Refining a minibinder against a DUF6641 family protein

The target is a DUF6641 family protein from Betaproteobacteria, or possibly one domain of it: MALLNGLKLVAAKRSSQNTPTMQRRHKMLKQLEEQINLAQAIAAGSTYAPTKQKKVLNAETGERVTLNVPKRIKQWWWEQNGKCNISVRYGAKIIELSKGKNAIECASAELLSTLALLRDAVIEGELDAQLEQASQAVRPNAK

The starting binder is a 65-residue miniprotein: SDDSFDIFGMLLRVAIRRFIRALRSGEASPEELESLMRRIMEAARMYMRRRAEREREERERRESQ

Predicted starting complex, target first:
């Protein structure tokens, strides 16, 4: 089944970055990477303190300068009765992963594995419907 | 609850799909295949543990009336 590979693969490579679906996946993946980094740092007894760039105007020169400021990372999980609950988010919205459910319960030792598997699921498109639903709650479909 | 099964079942299916895709590509390194197999094992353990917990809870509920 190799007859169509060359032409279609090249074309798809350039255009896939701009689709709303891929934009939603990228936003979610960025948040998931932050959660994984945070969980890894806690497990290693270290600190994860990312920064973000902010452009401000220098009043003396009129030039815009870039500053590194702390980035606030809201932790998605909490421990309760020896178990771990994960509230999966898209932006500020909590994602309903199945009807009526807005948290994943796992063993405390399974936190990193669960986050990594969620990342794989986002990459594979398994959460696209949930991501679209979360994005539409902020901007209802005008159709 | 049953929705917990659905989530871990989905995670397991994703891990298996990624491994099969890597096998079919013919280009996955031994390290990549081993990593994907570890993902499957992790997802499978979580799925089976959650299933066993549900069966235990159901049995205890029936016995305690």
């Amino acid at each position: 089944m190799a007859l169509l590979n060359g032409l279609k693969l090249v074309a798809a490579k350039r255009s896939s970055q701009n689709t709303p679906t891929m934009q939603r996946r990228h936003k979610m993946l960025k948040q998931l990477e932050e959660q994984i980094n945070l969980a890894q740092a806690i497990a290693a007894g270290s600190t994860y303190a990312p920064t973000k760039q902010k452009k401000v105007l220098n009043a003396e020169t009129g030039e815009r300068v870039t500053l590194n400021v702390p980035k606030r990372i809201k932790q998605w999980w909490w421990e309760q009765n020896g178990k771990c609950n994960i509230s999966v988010r898209y932006g500020a919205k909590i994602i309903e992963l199945s009807k009526g459910k807005n948290a994943i319960e796992c063993a405390s030792a399974e936190l990193l594995s669960t986050l990594a598997l969620l990342r794989d699921a986002v990459i594979e498109g398994e959460l696209d419907a949930q991501l679209e639903q979360a994005s539409q709650a902020v901007r209802p479909n005008a159709k | 609850s049953d929705d917990s099964f659905d989530i871990f079942g989905m995670l397991l299916r994703v891990a298996i799909r990624r491994f099969i895709r890597a096998l079919r590509s013919g280009e996955a390194s031994p390290e990549e295949l081993e990593s994907l197999m570890r993902r499957i094992m992790e997802a499978a353990r979580m799925y089976m543990r959650r299933r066993a917990e549900r069966e235990r809870e159901e049995r205890e509920r029936r016995e305690s009336q």

The site spans a helical stretch of the target, from E110 to about E126, and nearby strand and loop residues such as L97 and I104. The binder's first helix lays I7, F8, M10, L11 and V14 against a largely nonpolar patch that includes target L97, I104, L117, L118 and A121. Its R17, R18 and R21 face the acidic D120, E124 and E126. The second helix adds nonpolar contacts through A43 and M46, and salt bridges through R39, R49 and E53.

Every structure and outcome here is computed, and no affinity has been measured. Each round modifies the incumbent, the best design so far, and is judged against it.

Round 1. Next to the incumbent, the V14Y/A15F variant is predicted to bind far worse. Binder V14 ordinarily nestles among target D120, A121, E124 and E126, while A15 just brushes L117. The variant has no reliable placement, so its contacts are unknown. Two aromatic rings plausibly need more room than these small residues leave, though either could be responsible. The starting design remains the incumbent.

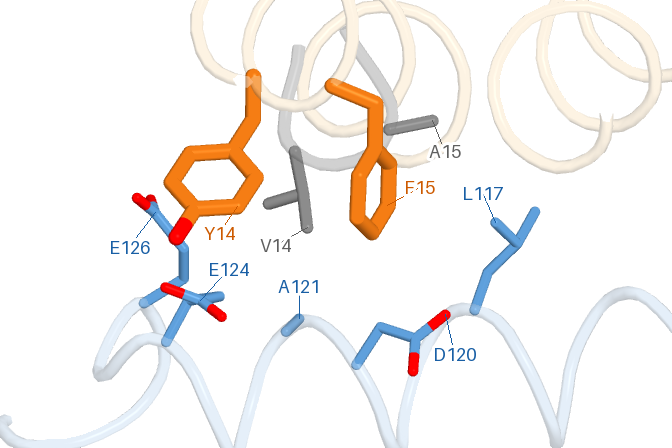
V14Y/A15F near target L117, D120, A121, E124 and E126, with old side chains in gray, new ones in orange and target residues in blue. The close-ups each come from a single predicted structure, whose polar contacts are dashed; the text counts only contacts that most of the models share.

Round 2. In this model, D3E/R21A/E42D/E53R leaves the binder no better or worse at binding. Binder position 3 loses touch with target S98 and K101, and A21 gives up the salt bridge to E124. In exchange, D42 hydrogen-bonds to S113, and the charge reversal at 53 switches its partner from K83 to E105. Gains may offset losses, or these outlying contacts may count for little. The changes are not kept.

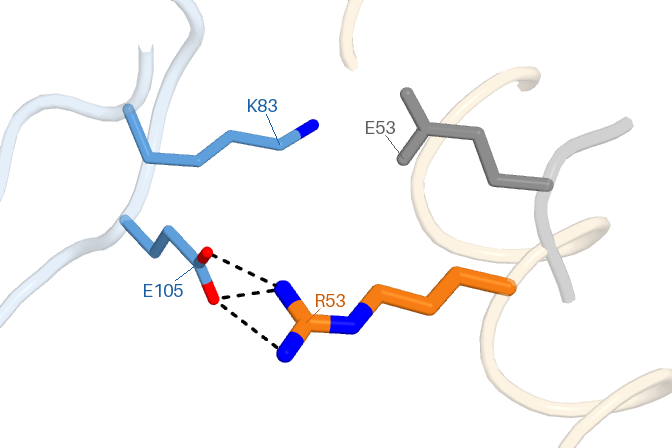
E53R with target K83 and E105.

Round 3. For D3N/I7V, predicted binding holds steady. The uncharged N3 only grazes target S98, but V7, one carbon shorter than isoleucine, still reaches L97 and I104. Binder R50 also picks up a salt bridge to E105. Position 7 seems to tolerate a smaller branched side chain, but a tie does not displace the incumbent.

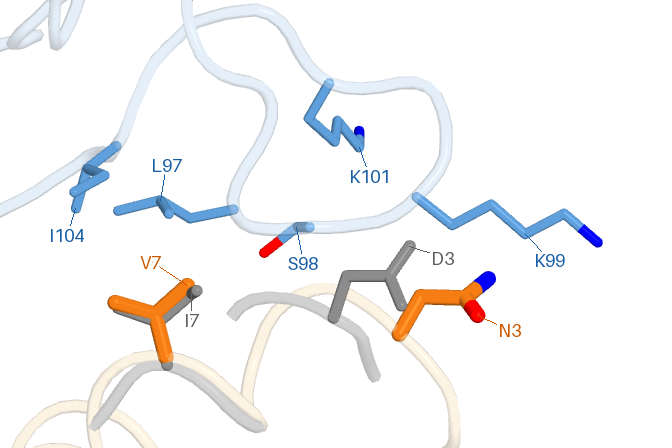
D3N/I7V beside target L97, S98, K101 and I104.

Round 4. With D3A/M46L, modelled binding comes out about equal to the incumbent's. Binder A3 has no lasting contact, adding to the evidence that the aspartate is dispensable. Where M46 lies against target E110, S113 and L117, the shorter, branched L46 meets E110 and T114. Either nonpolar residue appears to suit this spot, and the incumbent stays.

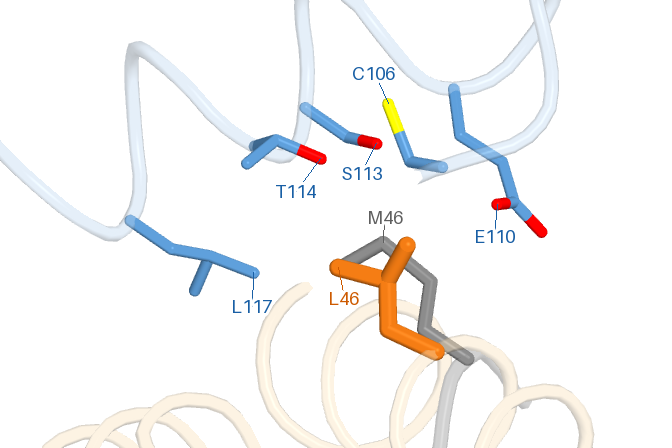
M46L facing target E110, S113, T114 and L117.

Round 5. Variant F8L/A15L/R18I/R39Y behaves in the prediction as a weaker binder. It also sits differently: binder I18 touches target L9 and E124, while Y39 rests on target L7 and hydrogen-bonds to the backbone of G6. Binder position 8 leaves I104, and L15 skims target L7. Neither replacement for arginine can form a salt bridge with D120 or E124, which may explain the shift, although no single change is isolated.

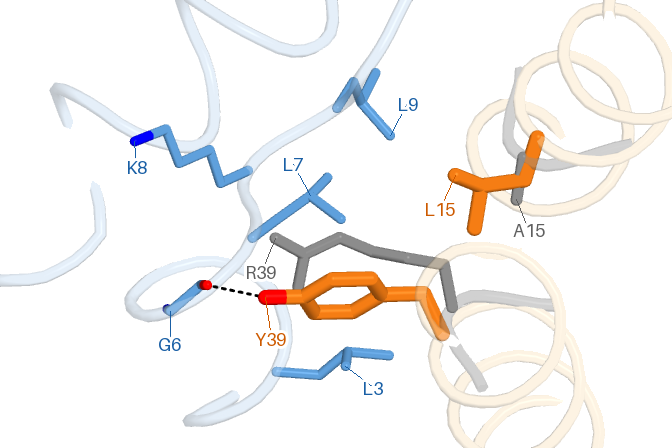
R39Y and A15L near target G6, L7 and L9, with the old binder overlaid on the new pose.

Round 6. Compared with the incumbent, V14R/R39Y is expected to bind much more weakly. No dependable arrangement of the complex emerges. Arginine might look attractive beside the target's acids, but binder V14 also sits against A121, where a long, charged side chain may not fit. Tyrosine at 39 meanwhile removes the positive charge that pairs with D120.

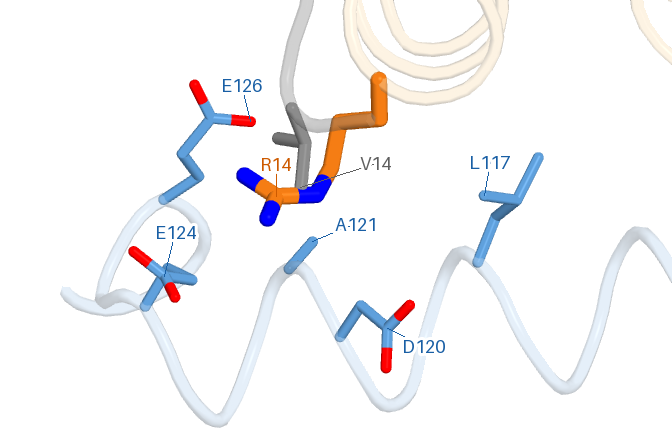
V14R among target D120, A121, E124 and E126.

Round 7. In this model, L11I/E42G leaves the binder far worse at binding. Binder L11 touches both target L117 and L118, whereas I11 retains only L117. Glycine at 42 loses a faint contact with S113 and may loosen the second helix. New contacts from binder F5 to L97 and Q130 do not rescue the design. Isoleucine branches closer to the backbone than leucine, so shape may matter at 11 even when size is unchanged.

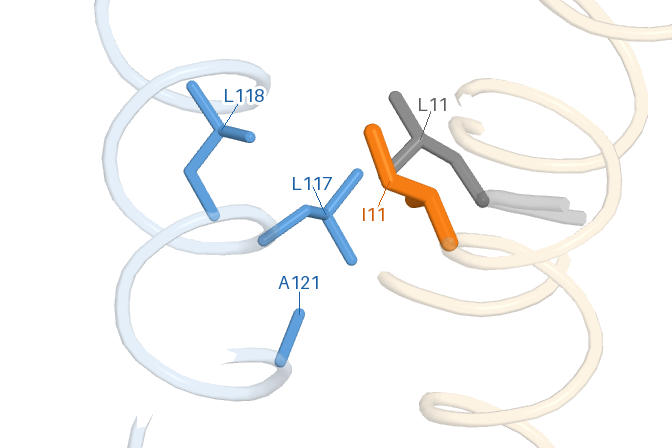
L11I against target L117, L118 and A121.

Round 8. For M10Y/V14Y, computed binding is far lower. Binder M10 and V14 lie a helical turn apart, and both contact target A121 and E126. With tyrosines there, the binder's position becomes too uncertain to read contacts from. Crowding is a reasonable inference, consistent with the earlier enlargements of V14, but M10Y cannot be judged separately.

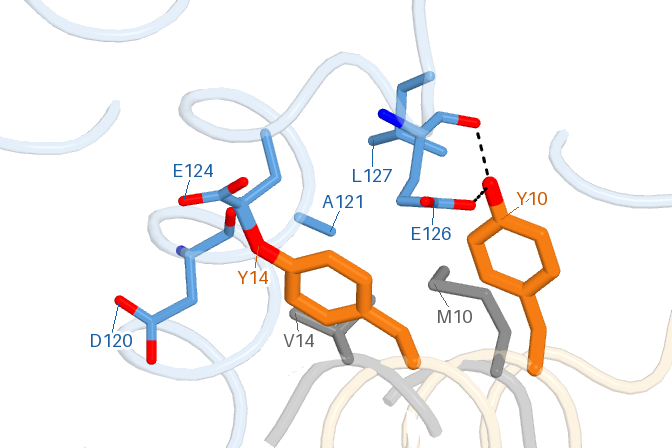
M10Y/V14Y near target D120, A121, E124, E126 and L127.

Round 9. With F8Y/L11Y, predicted binding comes out much weaker than the incumbent's. Binder F8 and L11 normally cover target I104, L117 and L118, and the variant finds no convincing fit. Each change brings a hydroxyl to a greasy surface, where burial without a hydrogen-bond partner would be costly, and Y11 adds bulk too.

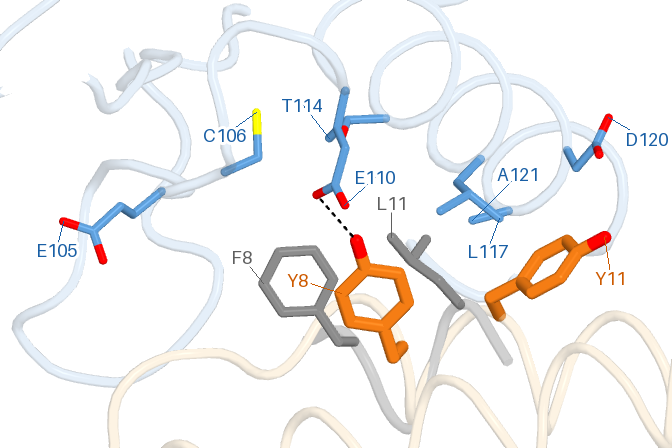
F8Y/L11Y with target C106, T114, L117 and A121.

Round 10. Variant E42Q/R49Q is modelled as a poorer binder. Binder Q42 grazes target S113 much as the glutamate does. Q49, however, forfeits the salt bridge to E110 and only brushes K83, and the bridge from binder E53 to K83 also disappears. The lost charge pairing along the second helix is the likelier cause.

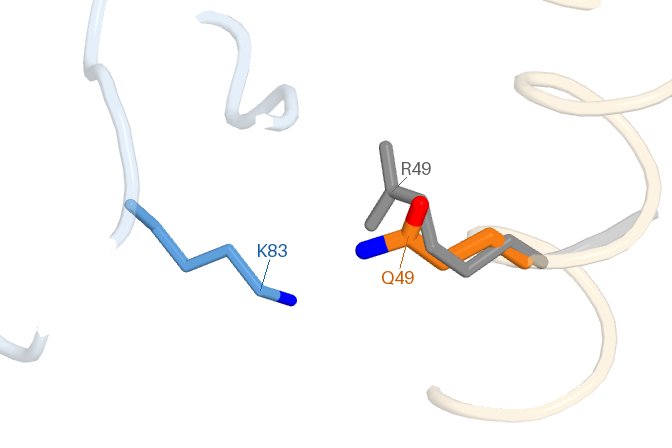
R49Q near target K83, with the old binder overlaid on the new pose.

Round 11. Next to the incumbent, R17Y/R39E is predicted to bind far worse. The binder loses the arginines that pair with target E126 and D120, and no trustworthy complex results. Although the target's R119 is near position 39, glutamate there would also face D120, probably turning an attraction into a repulsion.

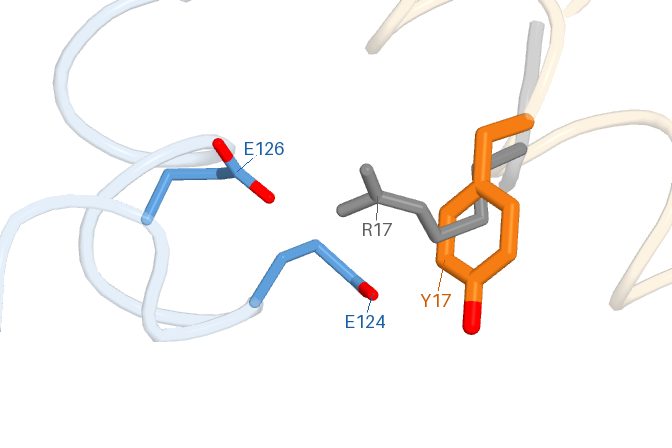
R17Y beside target E124 and E126, with the variant overlaid on the earlier design's pose.

Round 12. In this model, A15L/R24E/M41I/E63G leaves binding greatly weakened. The variant cannot be placed with any certainty. Of the original binder residues, only A15 reaches the target, lightly, at L117. Leucine may crowd that spot, in keeping with the other enlargements of A15, but the remaining changes could affect the binder's fold or charge. The contacts do not settle it.

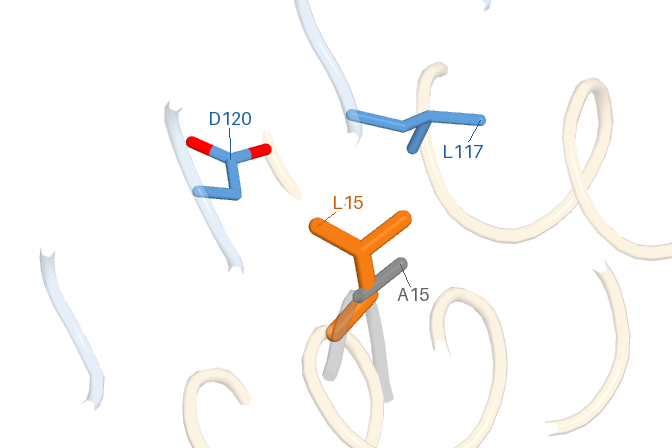
A15L near target L117 and D120.

Round 13. For R17Y/A43V, predicted binding is sharply lower. Binder Y17 leans on target E124 instead of forming a salt bridge to E126, which binder R13 takes over. V43 still touches L117, as alanine does. The substitute bridge may be a poor replacement, or valine, bulkier and less suited to a helix, may disturb the fit at L117.

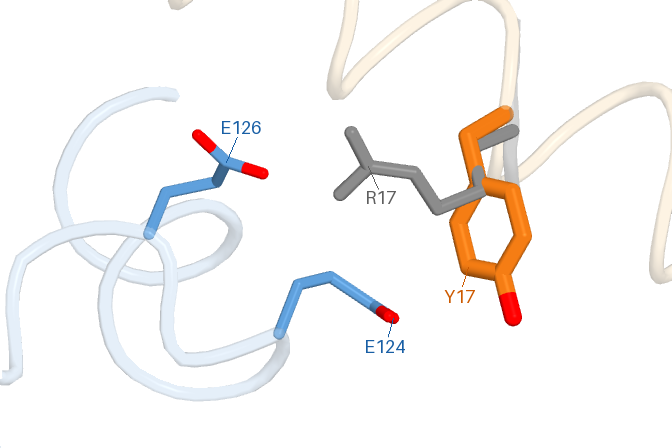
R17Y with target E124 and E126.

Round 14. With L11V/R18A/R39E/E42K, modelled binding comes out far below the incumbent's. No credible binding geometry is found. The changes shorten the binder's side chain over target L117 and L118 and remove both arginines that pair with D120, replacing one with an acid. Any of these could hurt, and the effect of K42 near S113 cannot be separated from them.

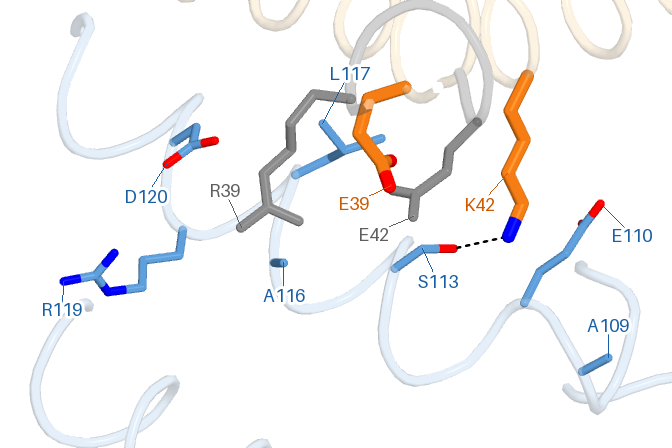
R39E/E42K near target E110, S113, R119 and D120.

Round 15. Variant D3Y/L11V behaves in the prediction as a severely weakened binder. Binder Y3 makes no lasting contact, V11 keeps target L117 but loses L118, and R18 loses its bridge to E124. Since several other replacements of D3 are tolerated, suspicion falls mainly on valine, which shares isoleucine's early branching and has less reach.

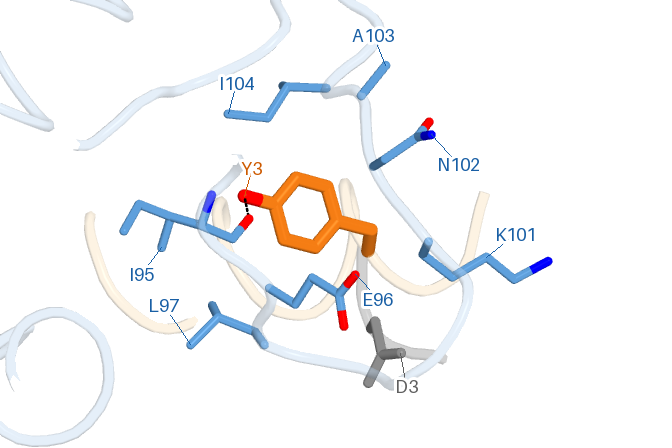
D3Y near target L97, K101 and I104, with the old binder overlaid on the new pose.

Round 16. Next to the incumbent, the S4N/R39K variant is predicted to bind better. Binder S4 has no consistent contact, whereas N4 lightly touches target S98, A103, I104 and E105. K39 gives up arginine's contact with L117 but keeps the D120 salt bridge, still close to the like-charged R119. Unlike tyrosine or glutamate, lysine preserves the positive charge here. Either change could supply the gain, and both enter the new incumbent.

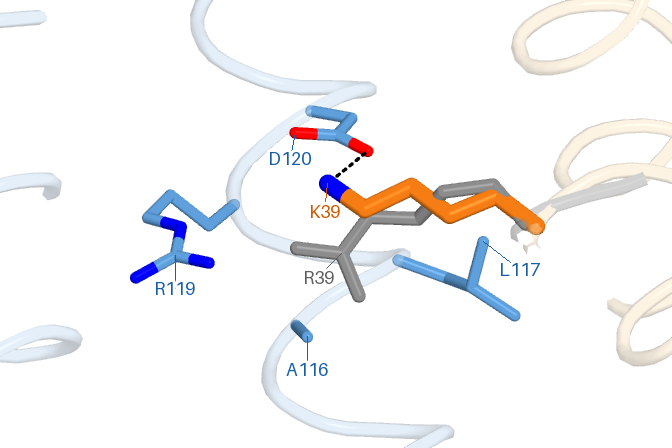
R39K with target A116, L117, R119 and D120.

Round 17. In this model, N4L/L11F/R17I/R21Y leaves the binder worse at binding. Binder F11 retains target L117 and L118 and adds T114. However, L4 loses asparagine's light contacts, and I17 and Y21 abandon the incumbent's salt bridges to E124 and E126. Those polar losses may outweigh any extra packing, so phenylalanine itself is not ruled out. The S4N/R39K design stays.

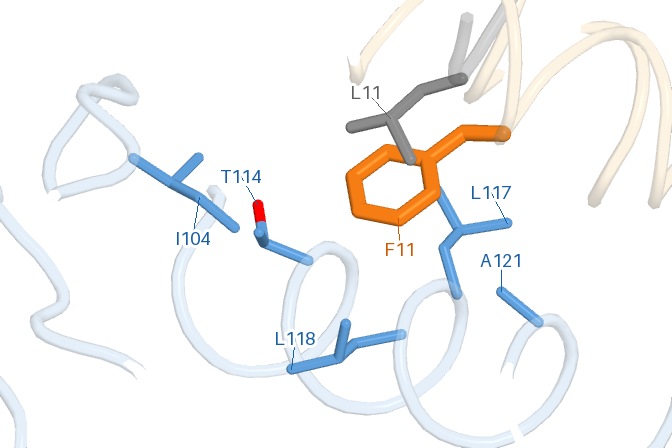
L11F among target I104, T114, L117, L118 and A121.

Round 18. For D6R/M37G/I40V/M46L, predicted binding is higher. Binder positions 6, 37 and 40 have no regular target contact before or after, and L46 keeps E110 while losing methionine's contacts with T114 and L117. Elsewhere, binder D3 hydrogen-bonds to S98, N4 hydrogen-bonds to the backbone of E105, and F8 reaches T114, while the E53 bridge to K83 goes. A small reseating of the helices may be responsible, but the contacts do not show which change drives it. All four are kept.

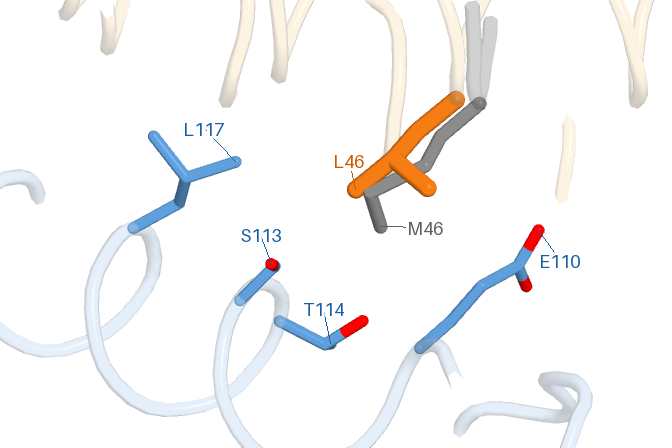
M46L beside target E110, S113, T114 and L117.

The best design overall carries S4N/D6R/M37G/R39K/I40V/M46L. It is predicted to bind better than the starting design, with a confidently modelled interface.

Its sequence is: SDDNFRIFGMLLRVAIRRFIRALRSGEASPEELESLGRKVMEAARLYMRRRAEREREERERRESQ

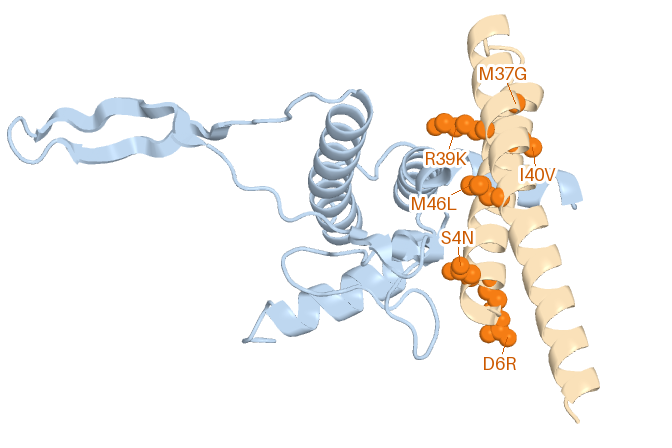
The whole final complex, with the target in pale blue, the binder in pale orange and side chains that differ from the start as orange spheres.

For this target, the predictions favor a closely fitted nonpolar face bordered by positive charge, though changes made in groups leave individual preferences as inferences. On the binder, they favor isoleucine or valine at 7 and phenylalanine at 8 over target I104, methionine at 10 and compact valine at 14 against A121, and leucine at 11 on L117. Alanine suits 15 and 43, and either methionine or leucine serves at 46.

Around that face, the predictions favor arginine at binder positions 17 and 18 and lysine or arginine at 39, facing target D120, E124 and E126, with arginine at 49 for E110. Asparagine at 4 offers a hydrogen bond to the target's strand, while positions 3, 21 and 53 appear more forgiving. The changes to avoid are bulky residues at 14 or 15, isoleucine, valine or tyrosine at 11, and neutral or acidic replacements for the positive side chains at 17, 18, 39 and 49.